User: How does a small binder hold a surface that mixes exposed aromatic rings, proline-rich loop and scattered charges? The target is an AAA family ATPase from Rhodobacterales, and the binder is a 64-residue minibinder.

Target: MLVLSAAPFRVLITGASGSGTSSLARALASALSSQVFDADDIFWCPSDPPFVTKRLVADRLKLMEALFLPRRDWIFAGSVMGWGHSITPRLTHAIFLTLDADTRMARLRERERQRMGDLSRLSNFEAAAHQGFMDWAASYDDPDFAGRNRTHHDAFLAGLPCPVIHLDSAIPEPDLLAQAIAALDAGGRST

Starting binder: MKHFTLETAEGFSPGDITPEQLEAFKRIAKYMRENPEVTKQDRADYAHQAYRVIVALAEKRRRQ

Co-folded model of the target and the binder:
């Protein structure tokens, strides 16, 4: 039993693709006896295959309000950039995971290889999509990239009305979790 | 073309994606990837979305 309930926590965990945000969010929720809510479950309508149909922005906000936003404590993993700025007054903390580009891209390559299986067996469509994703992910550190990049993340974080905890996700996850917990305690969680 | 999906203006219902709808998604993803007049933001968004779909299909094949 962890005694971390003296002050509320409503935490956004975000970072570049390959930085480990979902993994940290699950570990933190377990340690705090709380729940994680994932941006993917909010952003996308359920479908088979998944990720085909975007949920309307108004419906995303209604869903979050119905599920968790009024709660004292919650952990949200992912990004609200471009659609969910209205939830940011509810945050007590943001955790931003950073990782050097070479390490991040190496982790992404291996993760995607494991997910996709034998890359030589991909259809033309699948191969093009995989290459497009790898190019997209590599552009995160390009300040002129129009999509999700470090510059846009920095601007989003600078506008937050709550403390932002910066963590380097190169370290082993148990140590990363310990740092996250310590930062939540040291920052003096408040309403 | 801000919030492109397989959804048509009037008839699409989330949940069940027919083979015809999936082929339409692929065609549009190819268009977004290849057309230089598509905005950089839309191209990036569709590249990411298309990849998420193929990963899900690949994971389904591995579990079968």
């Amino acid at each position: 039993m962890l005694v971390l309930s003296a002050a509320p926590f409503r935490v956004l965990i975000t970072g570049a693709s390959g930085s480990g945000t979902s993994s940290l969010a699950r570990a933190l929720a377990s340690a705090l006896s709380s729940q994680v809510f994932d941006a993917d479950d909010i952003f996308w309508c359920p479908s088979d295959p998944p990720f085909v149909t975007k949920r309307l922005v108004a419906d995303r906000l209604k869903l979050m309000e119905a599920l968790f936003l009024p709660r004292r404590d919650w952990i949200f993993a992912g990004s609200v950039m471009g659609w969910g700025h209205s939830i940011t007054p509810r945050l007590t903390h943001a955790i931003f995971l950073t990782l050097d580009a070479d390490t991040r891209m190496a982790r992404l390559r291996e993760r995607e290889r494991q997910r996709m299986g034998d890359l030589s067996r991909l259809s033309n469509f699948e191969a093009a999509a995989h290459q497009g994703f790898m190019d997209w992910a590599a552009s995160y550190d390009d300040p002129d990239f129009a999509g999700r990049n470090r510059t846009h993340h920095d601007a989003f974080l600078a506008g937050l009305p709550c403390p932002v905890i910066h963590l380097d996700s190169a370290i082993p996850e148990p140590d990363l979790l310990a740092q996250a917990i310590a930062a939540l305690d040291a920052g003096g969680r408040s309403t | 073309m801000k919030h492109f999906t397989l959804e048509t203006a009037e008839g699409f219902s989330p949940g069940d994606i027919t083979p015809e709808q999936l082929e339409a998604f692929k065609r549009i993803a190819k268009y977004m990837r290849e057309n230089p007049e598509v905005t950089k933001q839309d191209r990036a968004d569709y590249a990411h979305q298309a990849y998420r779909v193929i990963v899900a299909l690949a994971e389904k094949r591995r579990r079968q």

Model: It has to cover greasy patches while giving nearby polar groups partners to replace water. At the start, the binder's third helix does most of this, lying between the target's helices and its loop around Pro49. All structures here are computed, and each effect comes from comparing predicted interfaces, with nothing measured. Each design is compared with the reference, the best binder so far.

User: What happens with F25Y and Q41Y together?

Model: Phe25, in binder helix 2, grazes the target's Val52, while Gln41, in helix 3, brushes its Ala146 and Gly147. The design ranks higher and becomes the reference. Tyr25 has no steady partner, but Tyr41 reaches the target's Met81, Gly82, Gly147, Arg148 and His152. The pose also shifts, bringing binder Phe4 onto the target's Phe125, so neither edit can be credited alone.

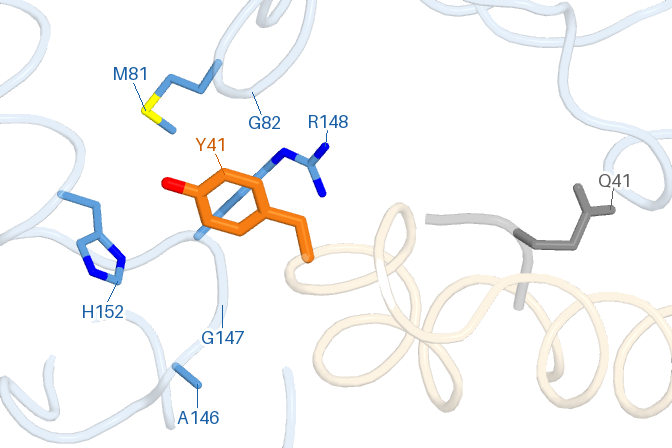
Q41Y near target Met81, Gly82, Arg148 and His152, with the old binder overlaid on the new pose, the old side chain gray, the new one orange and target residues blue. These views use one predicted model apiece and draw its polar contacts as dashes; some don't hold up in repeat predictions, and the text doesn't count them.

User: What about A47P?

Model: Ala47, in binder helix 3, rests on the target's Gly132. Predicted binding is stronger, so proline is carried forward. It keeps that contact and adds the target's Trp136. Proline often strains a helix, but here its ring probably offers a useful nonpolar face to the indole.

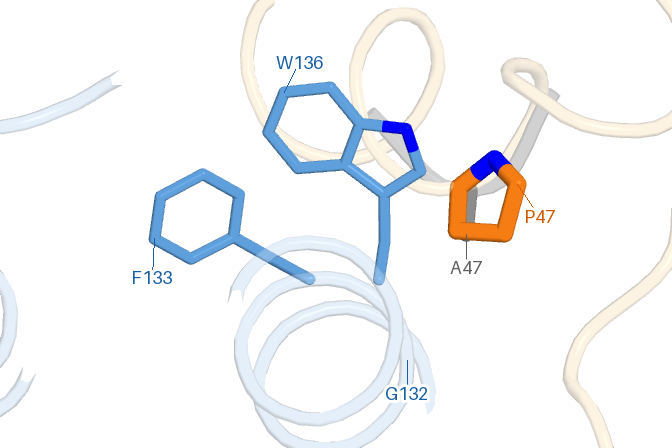
A47P beside target Gly132, Phe133 and Trp136.

User: How do F4Y, Q49M and V53W fare together?

Model: Phe4, in a binder loop, covers the target's Phe125, Ala128 and Ala129. In helix 3, Gln49 touches the target's Trp44 and hydrogen-bonds to its Lys54 and Phe51 backbone, while Val53 meets its Pro49 and Phe51. The design ranks far lower and is dropped. No reliable pose emerges, so lost hydrogen bonds and crowding by tryptophan are only possible explanations.

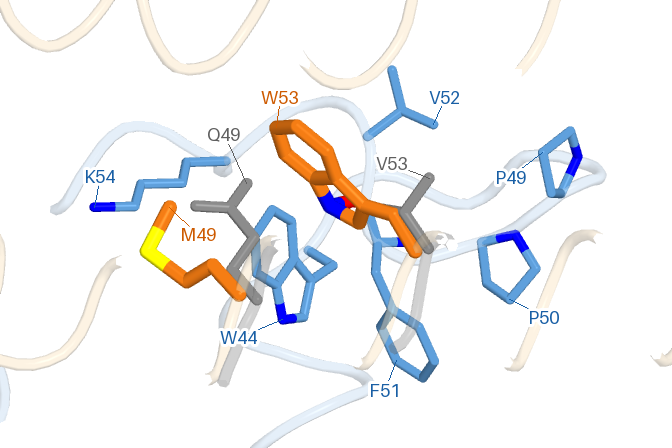
V53W and Q49M with target Trp44, Pro49, Phe51 and Lys54.

User: And H48E?

Model: His48, in binder helix 3, lies against the target's Phe133 and Trp136. The edit is predicted to be tolerated, without a gain, so histidine stays. Glutamate keeps both contacts and forms a salt bridge with the target's Arg148. The cost of taking its charge out of water may offset that pairing.

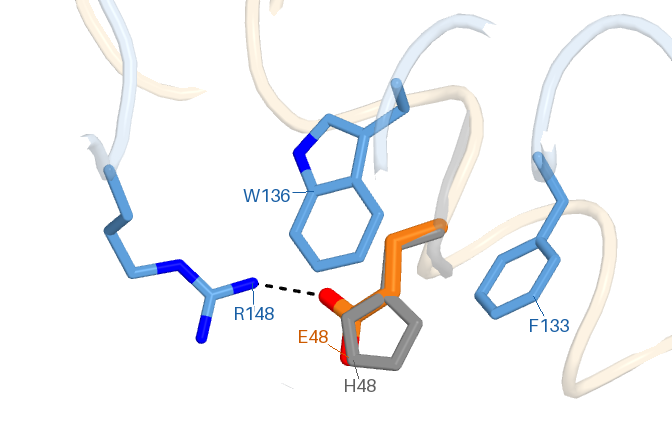
H48E among target Phe133, Trp136 and Arg148.

User: What does Y31E do?

Model: Tyr31, in binder helix 2, leans on the target's Lys54. This design is predicted to bind more tightly and becomes the reference. Glu31 pairs with that lysine's charge and hydrogen-bonds to its backbone, while binder Glu37 gains the target's Leu56 and Val57. Binder Asp42 loses its own bridge to the lysine. A flexible polar side chain probably suits this loop better than a bulky ring.

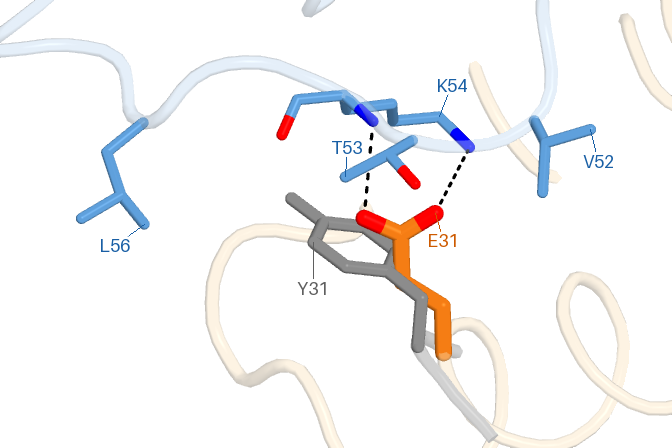
Y31E beside target Val52, Thr53, Lys54 and Leu56.

User: What comes of F12T with V53Y?

Model: Phe12, in a binder loop, contacts the target's Asn124 and Phe125, and Val53 sits against its Pro49 and Phe51. Predicted binding is much weaker, and both edits are discarded. Thr12 only skims the target's Phe125, while Tyr53 keeps Pro49 but trades Phe51 for Val52. Binder Lys60 and Arg61 also lose salt bridges. Lost aromatic cover, extra bulk in helix 3, or both could be responsible.

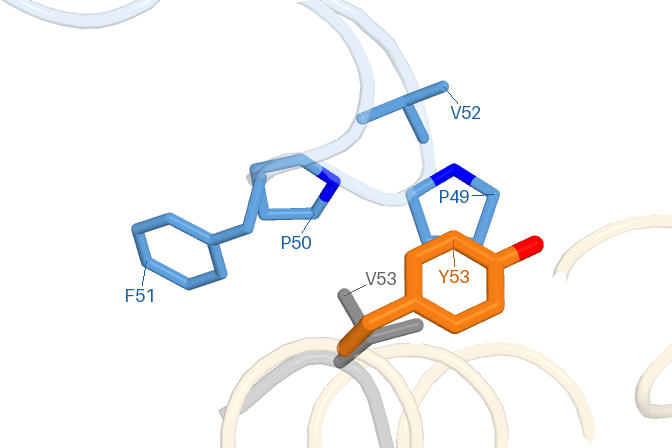
V53Y against target Pro49, Pro50, Phe51 and Val52.

User: Suppose we combine E37F, R52K and L57I?

Model: Glu37, in a binder loop, touches the target's Leu56 and hydrogen-bonds to its Val57 backbone. In helix 3, Arg52 pairs with the target's Asp40 and touches its Phe51, while Leu57 meets its Pro49. The combination is predicted to be damaging, so the reference stands. Lys52 and Ile57 preserve their contacts, but Phe37 finds no lasting partner, and binder Glu31 loses the target's Lys54. That suggests trouble along this polar edge, though no edit is isolated.

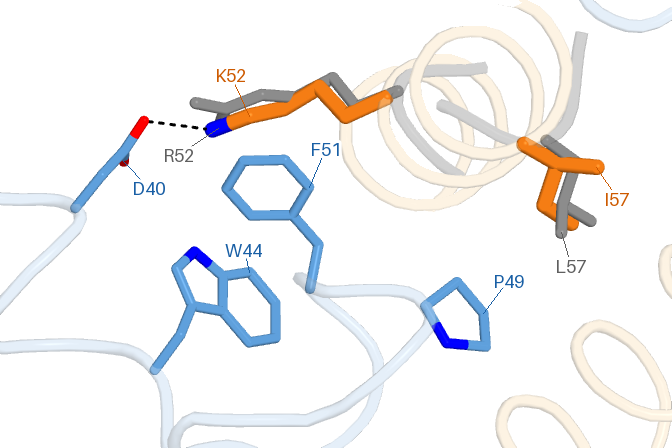
R52K and L57I with target Asp40, Trp44, Pro49 and Phe51.

User: What about F4L and R27I?

Model: Binder Phe4 covers the target's Phe125, Ala128 and Ala129, and Arg27, in helix 2, touches its Val52. The ranking hardly moves, and neither edit is kept. Leu4 and Ile27 reach the same partners, which suggests that nonpolar contact matters more here than a ring or a charge.

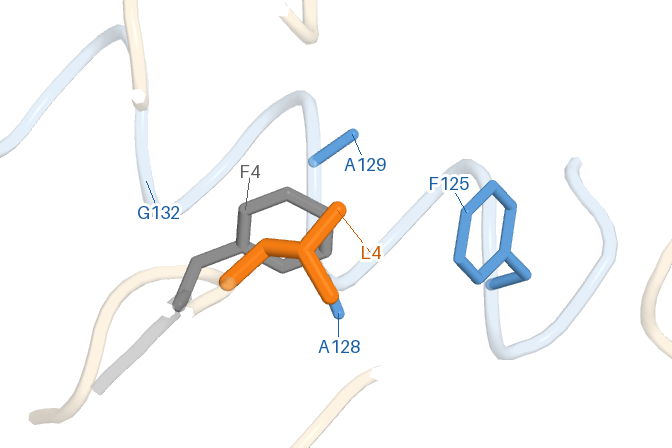
F4L near target Phe125, Ala128 and Ala129.

User: What if Y41Q restores the original glutamine?

Model: Tyr41, in binder helix 3, now contacts the target's Gly82, Gly147, Arg148 and His152. Predicted binding is essentially unchanged, so the reference keeps tyrosine. Gln41 touches only Gly147 of these, but binder Asp45 gains a hydrogen bond to the target's Arg148 backbone. That may compensate, or the ring's broad contact may simply add little.

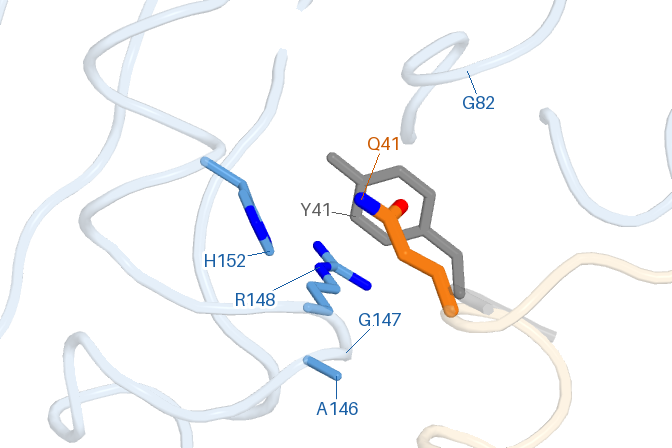
Y41Q near target Gly82, Gly147, Arg148 and His152.

User: And Y41Q together with I17M and Y51W?

Model: Tyr41 has the partners just described, and Ile17, in a binder loop, touches the target's Phe125. Tyr51, in helix 3, hydrogen-bonds to the target's Glu112 and lies against its Ala129, His130 and Phe133. The set is predicted to be advantageous, and all three edits enter the reference.

Met17 stays on the target's Phe125, and Gln41 again keeps just Gly147. Trp51 retains tyrosine's contacts and adds the target's Met116, plausibly filling the pocket better while still donating a hydrogen bond. Since Y41Q alone is neutral, the gain probably involves the other edits, whose shares cannot be separated.

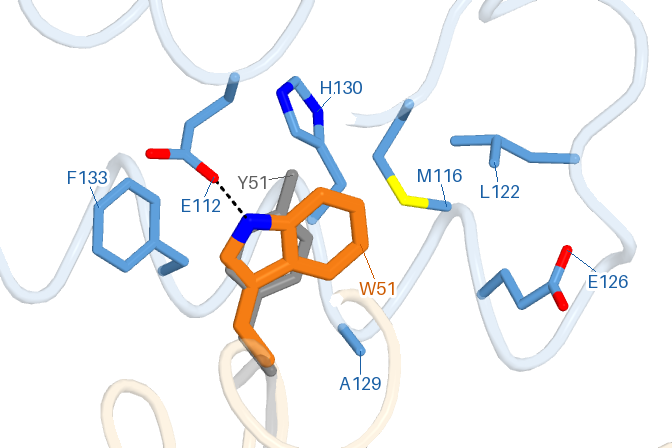
Y51W among target Glu112, Met116, Ala129, His130 and Phe133.

User: How does M32I fare?

Model: Met32, in binder helix 2, has only a glancing contact with the target's Lys54. The design ranks about level, and methionine stays. Ile32 makes no consistent target contact, so the position seems peripheral. Binder Glu31 loses its salt bridge without an evident penalty.

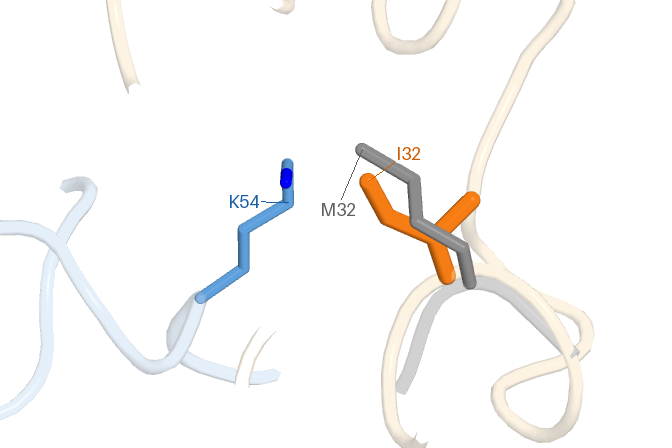
M32I near target Lys54.

User: What happens with E31Q?

Model: Binder Glu31 holds the target's Lys54 through a salt bridge and a backbone hydrogen bond. Removing the charge is predicted to be tolerated but brings no advantage, so glutamate remains. Gln31 hydrogen-bonds instead to the target's Thr53 and Val52 backbone. Hydrogen bonding to this loop therefore seems sufficient, with the charge optional.

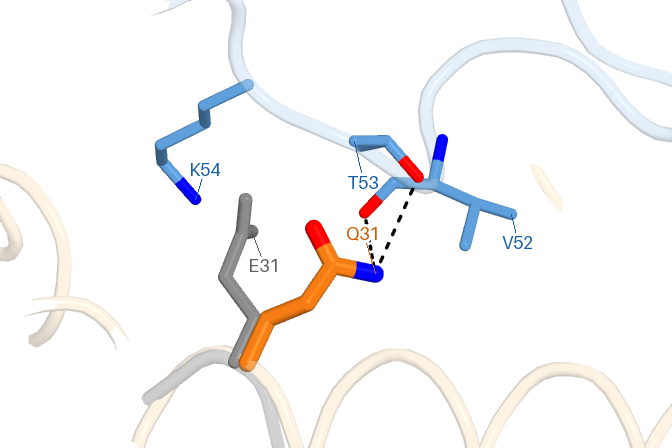
E31Q beside target Val52, Thr53 and Lys54.

User: And D42E?

Model: Asp42, in binder helix 3, sits against the target's Lys54. There is no clear change in predicted binding, and the edit is left out. The longer Glu42 also reaches the target's Phe43, while binder Gln49 loses a hydrogen bond to the target's Val52 backbone. These small changes may cancel.

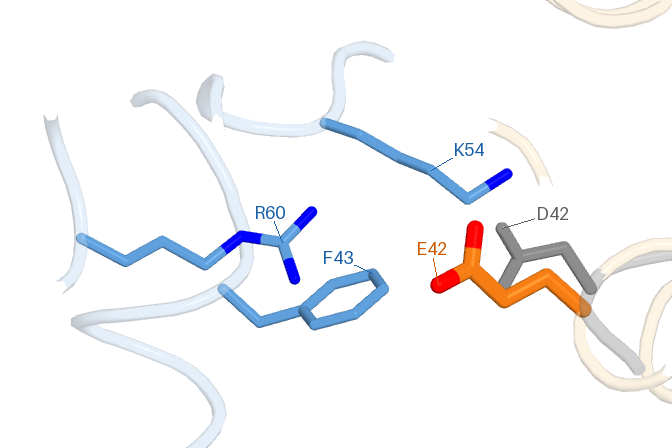
D42E with target Phe43, Lys54 and Arg60.

User: What does V55S do?

Model: Val55, in binder helix 3, nestles against the target's Arg115 and Met116. The design ranks much the same, and valine is retained. Ser55 only brushes the target's Glu112 and Met116, so valine's packing apparently contributes little, perhaps because binder Trp51 also covers that methionine.

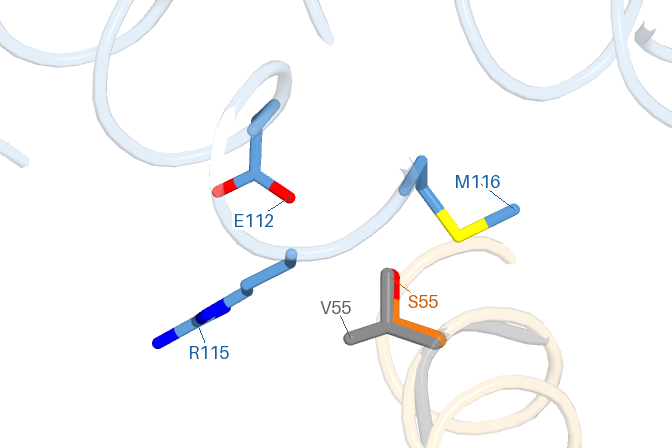
V55S near target Glu112, Arg115 and Met116.

User: What about K2R, Q49G and R62E together?

Model: Lys2, in the binder's opening loop, grazes the target's Asp135. In helix 3, Gln49 touches the target's Trp44 and hydrogen-bonds to its Phe51 and Val52 backbone, while Arg62 bonds to its Arg115 backbone. The design is predicted to bind far more weakly and is set aside. It has no dependable pose to inspect. Glycine would remove those hydrogen bonds and could loosen the helix, but the charge reversal may matter too.

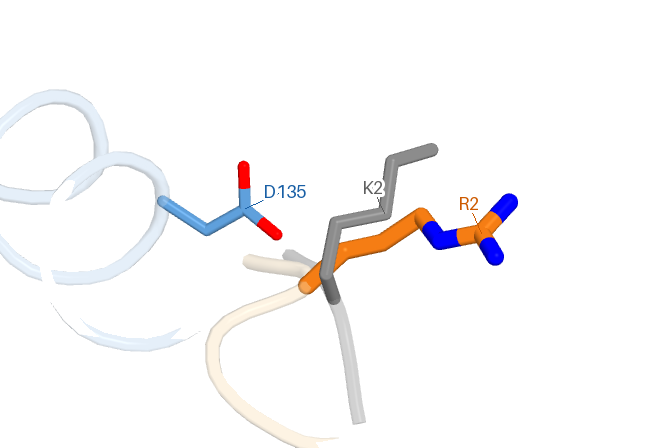
K2R near target Asp135, with the variant laid onto the earlier design's pose.

User: How do F12V, Q21H and Q49Y fare?

Model: Binder Phe12 spans the target's Asn124, Phe125 and Ala128. Gln21, in helix 2, touches the target's Phe125 and hydrogen-bonds to its Glu126, and Gln49 grips the target's loop as before. This design ranks lower, leaving the reference in place. Val12 retains only the target's Phe125, while His21 and Tyr49 still touch the target but lose their hydrogen bonds. Any of these losses could contribute.

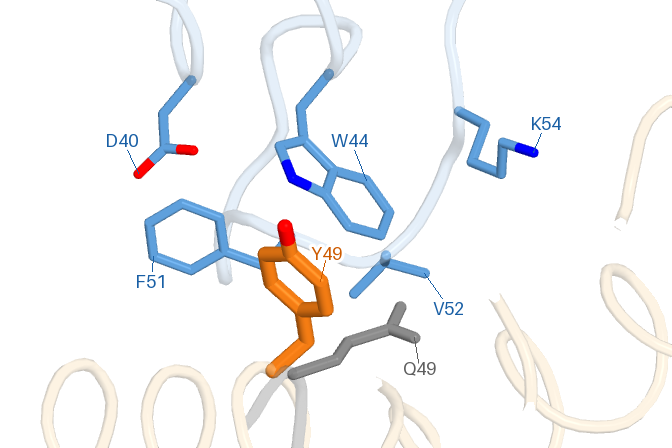
Q49Y among target Asp40, Trp44, Phe51, Val52 and Lys54.

User: And Y25F, restoring the original phenylalanine?

Model: Tyr25, in binder helix 2, has no stable contact with the target. Predicted binding is stronger, and the edit is adopted. Phe25 settles against the target's Phe125, and binder Ala24 gains the target's Pro49. Without a hydroxyl that needs water or a partner, the ring probably joins the nonpolar cluster more easily.

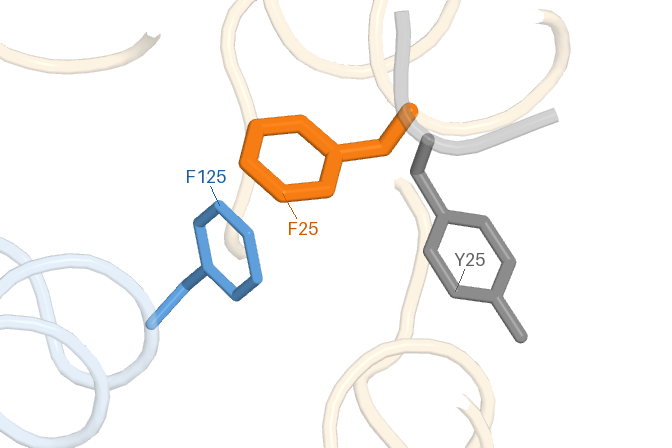
Y25F beside target Phe125.

User: Which design is best overall, and what does this target want?

Model: The design just described ranks far higher than the start and has a confidently predicted interface. It carries I17M, Y31E, A47P and Y51W, with positions 25 and 41 back at their original residues.

Final binder: MKHFTLETAEGFSPGDMTPEQLEAFKRIAKEMRENPEVTKQDRADYPHQAWRVIVALAEKRRRQ

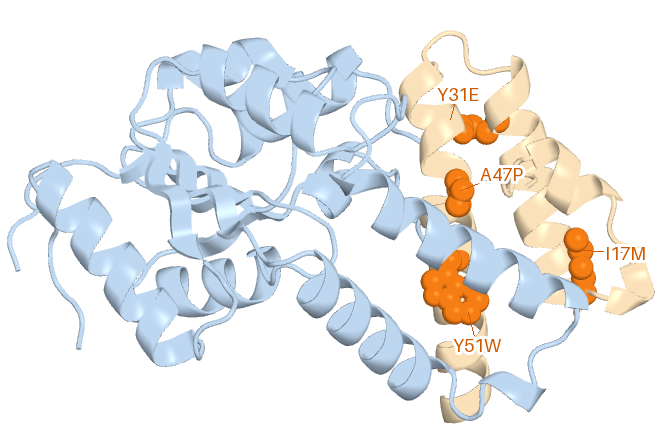
The whole final complex, with the target pale blue, the binder pale orange and side chains that differ from the start shown as orange spheres.

The predictions favor nonpolar cover for the target's Phe125, supplied by binder Phe4, Phe12, Met17 and Phe25. Leucine appears acceptable at position 4, while phenylalanine outranks tyrosine at 25. On binder helix 3, they favor proline at 47 against the target's Trp136, and a large aromatic hydrogen-bond donor at 51 between the target's Glu112 and Phe133.

Along the target's loop, the favored binder has a polar residue at 31, glutamate at 37, glutamine at 49 to bond with the backbone, and compact valine at 53. Binder Arg52, Glu59 and Lys60 pair with the target's Asp40, Arg115 and Asp48, though their individual value is untested. Binder positions 32, 41, 42, 48 and 55 accept the alternatives tried.

The predictions argue against shrinking binder Phe12, replacing Gln49 or putting a large ring at 53, with the caution that each was tried only alongside other edits.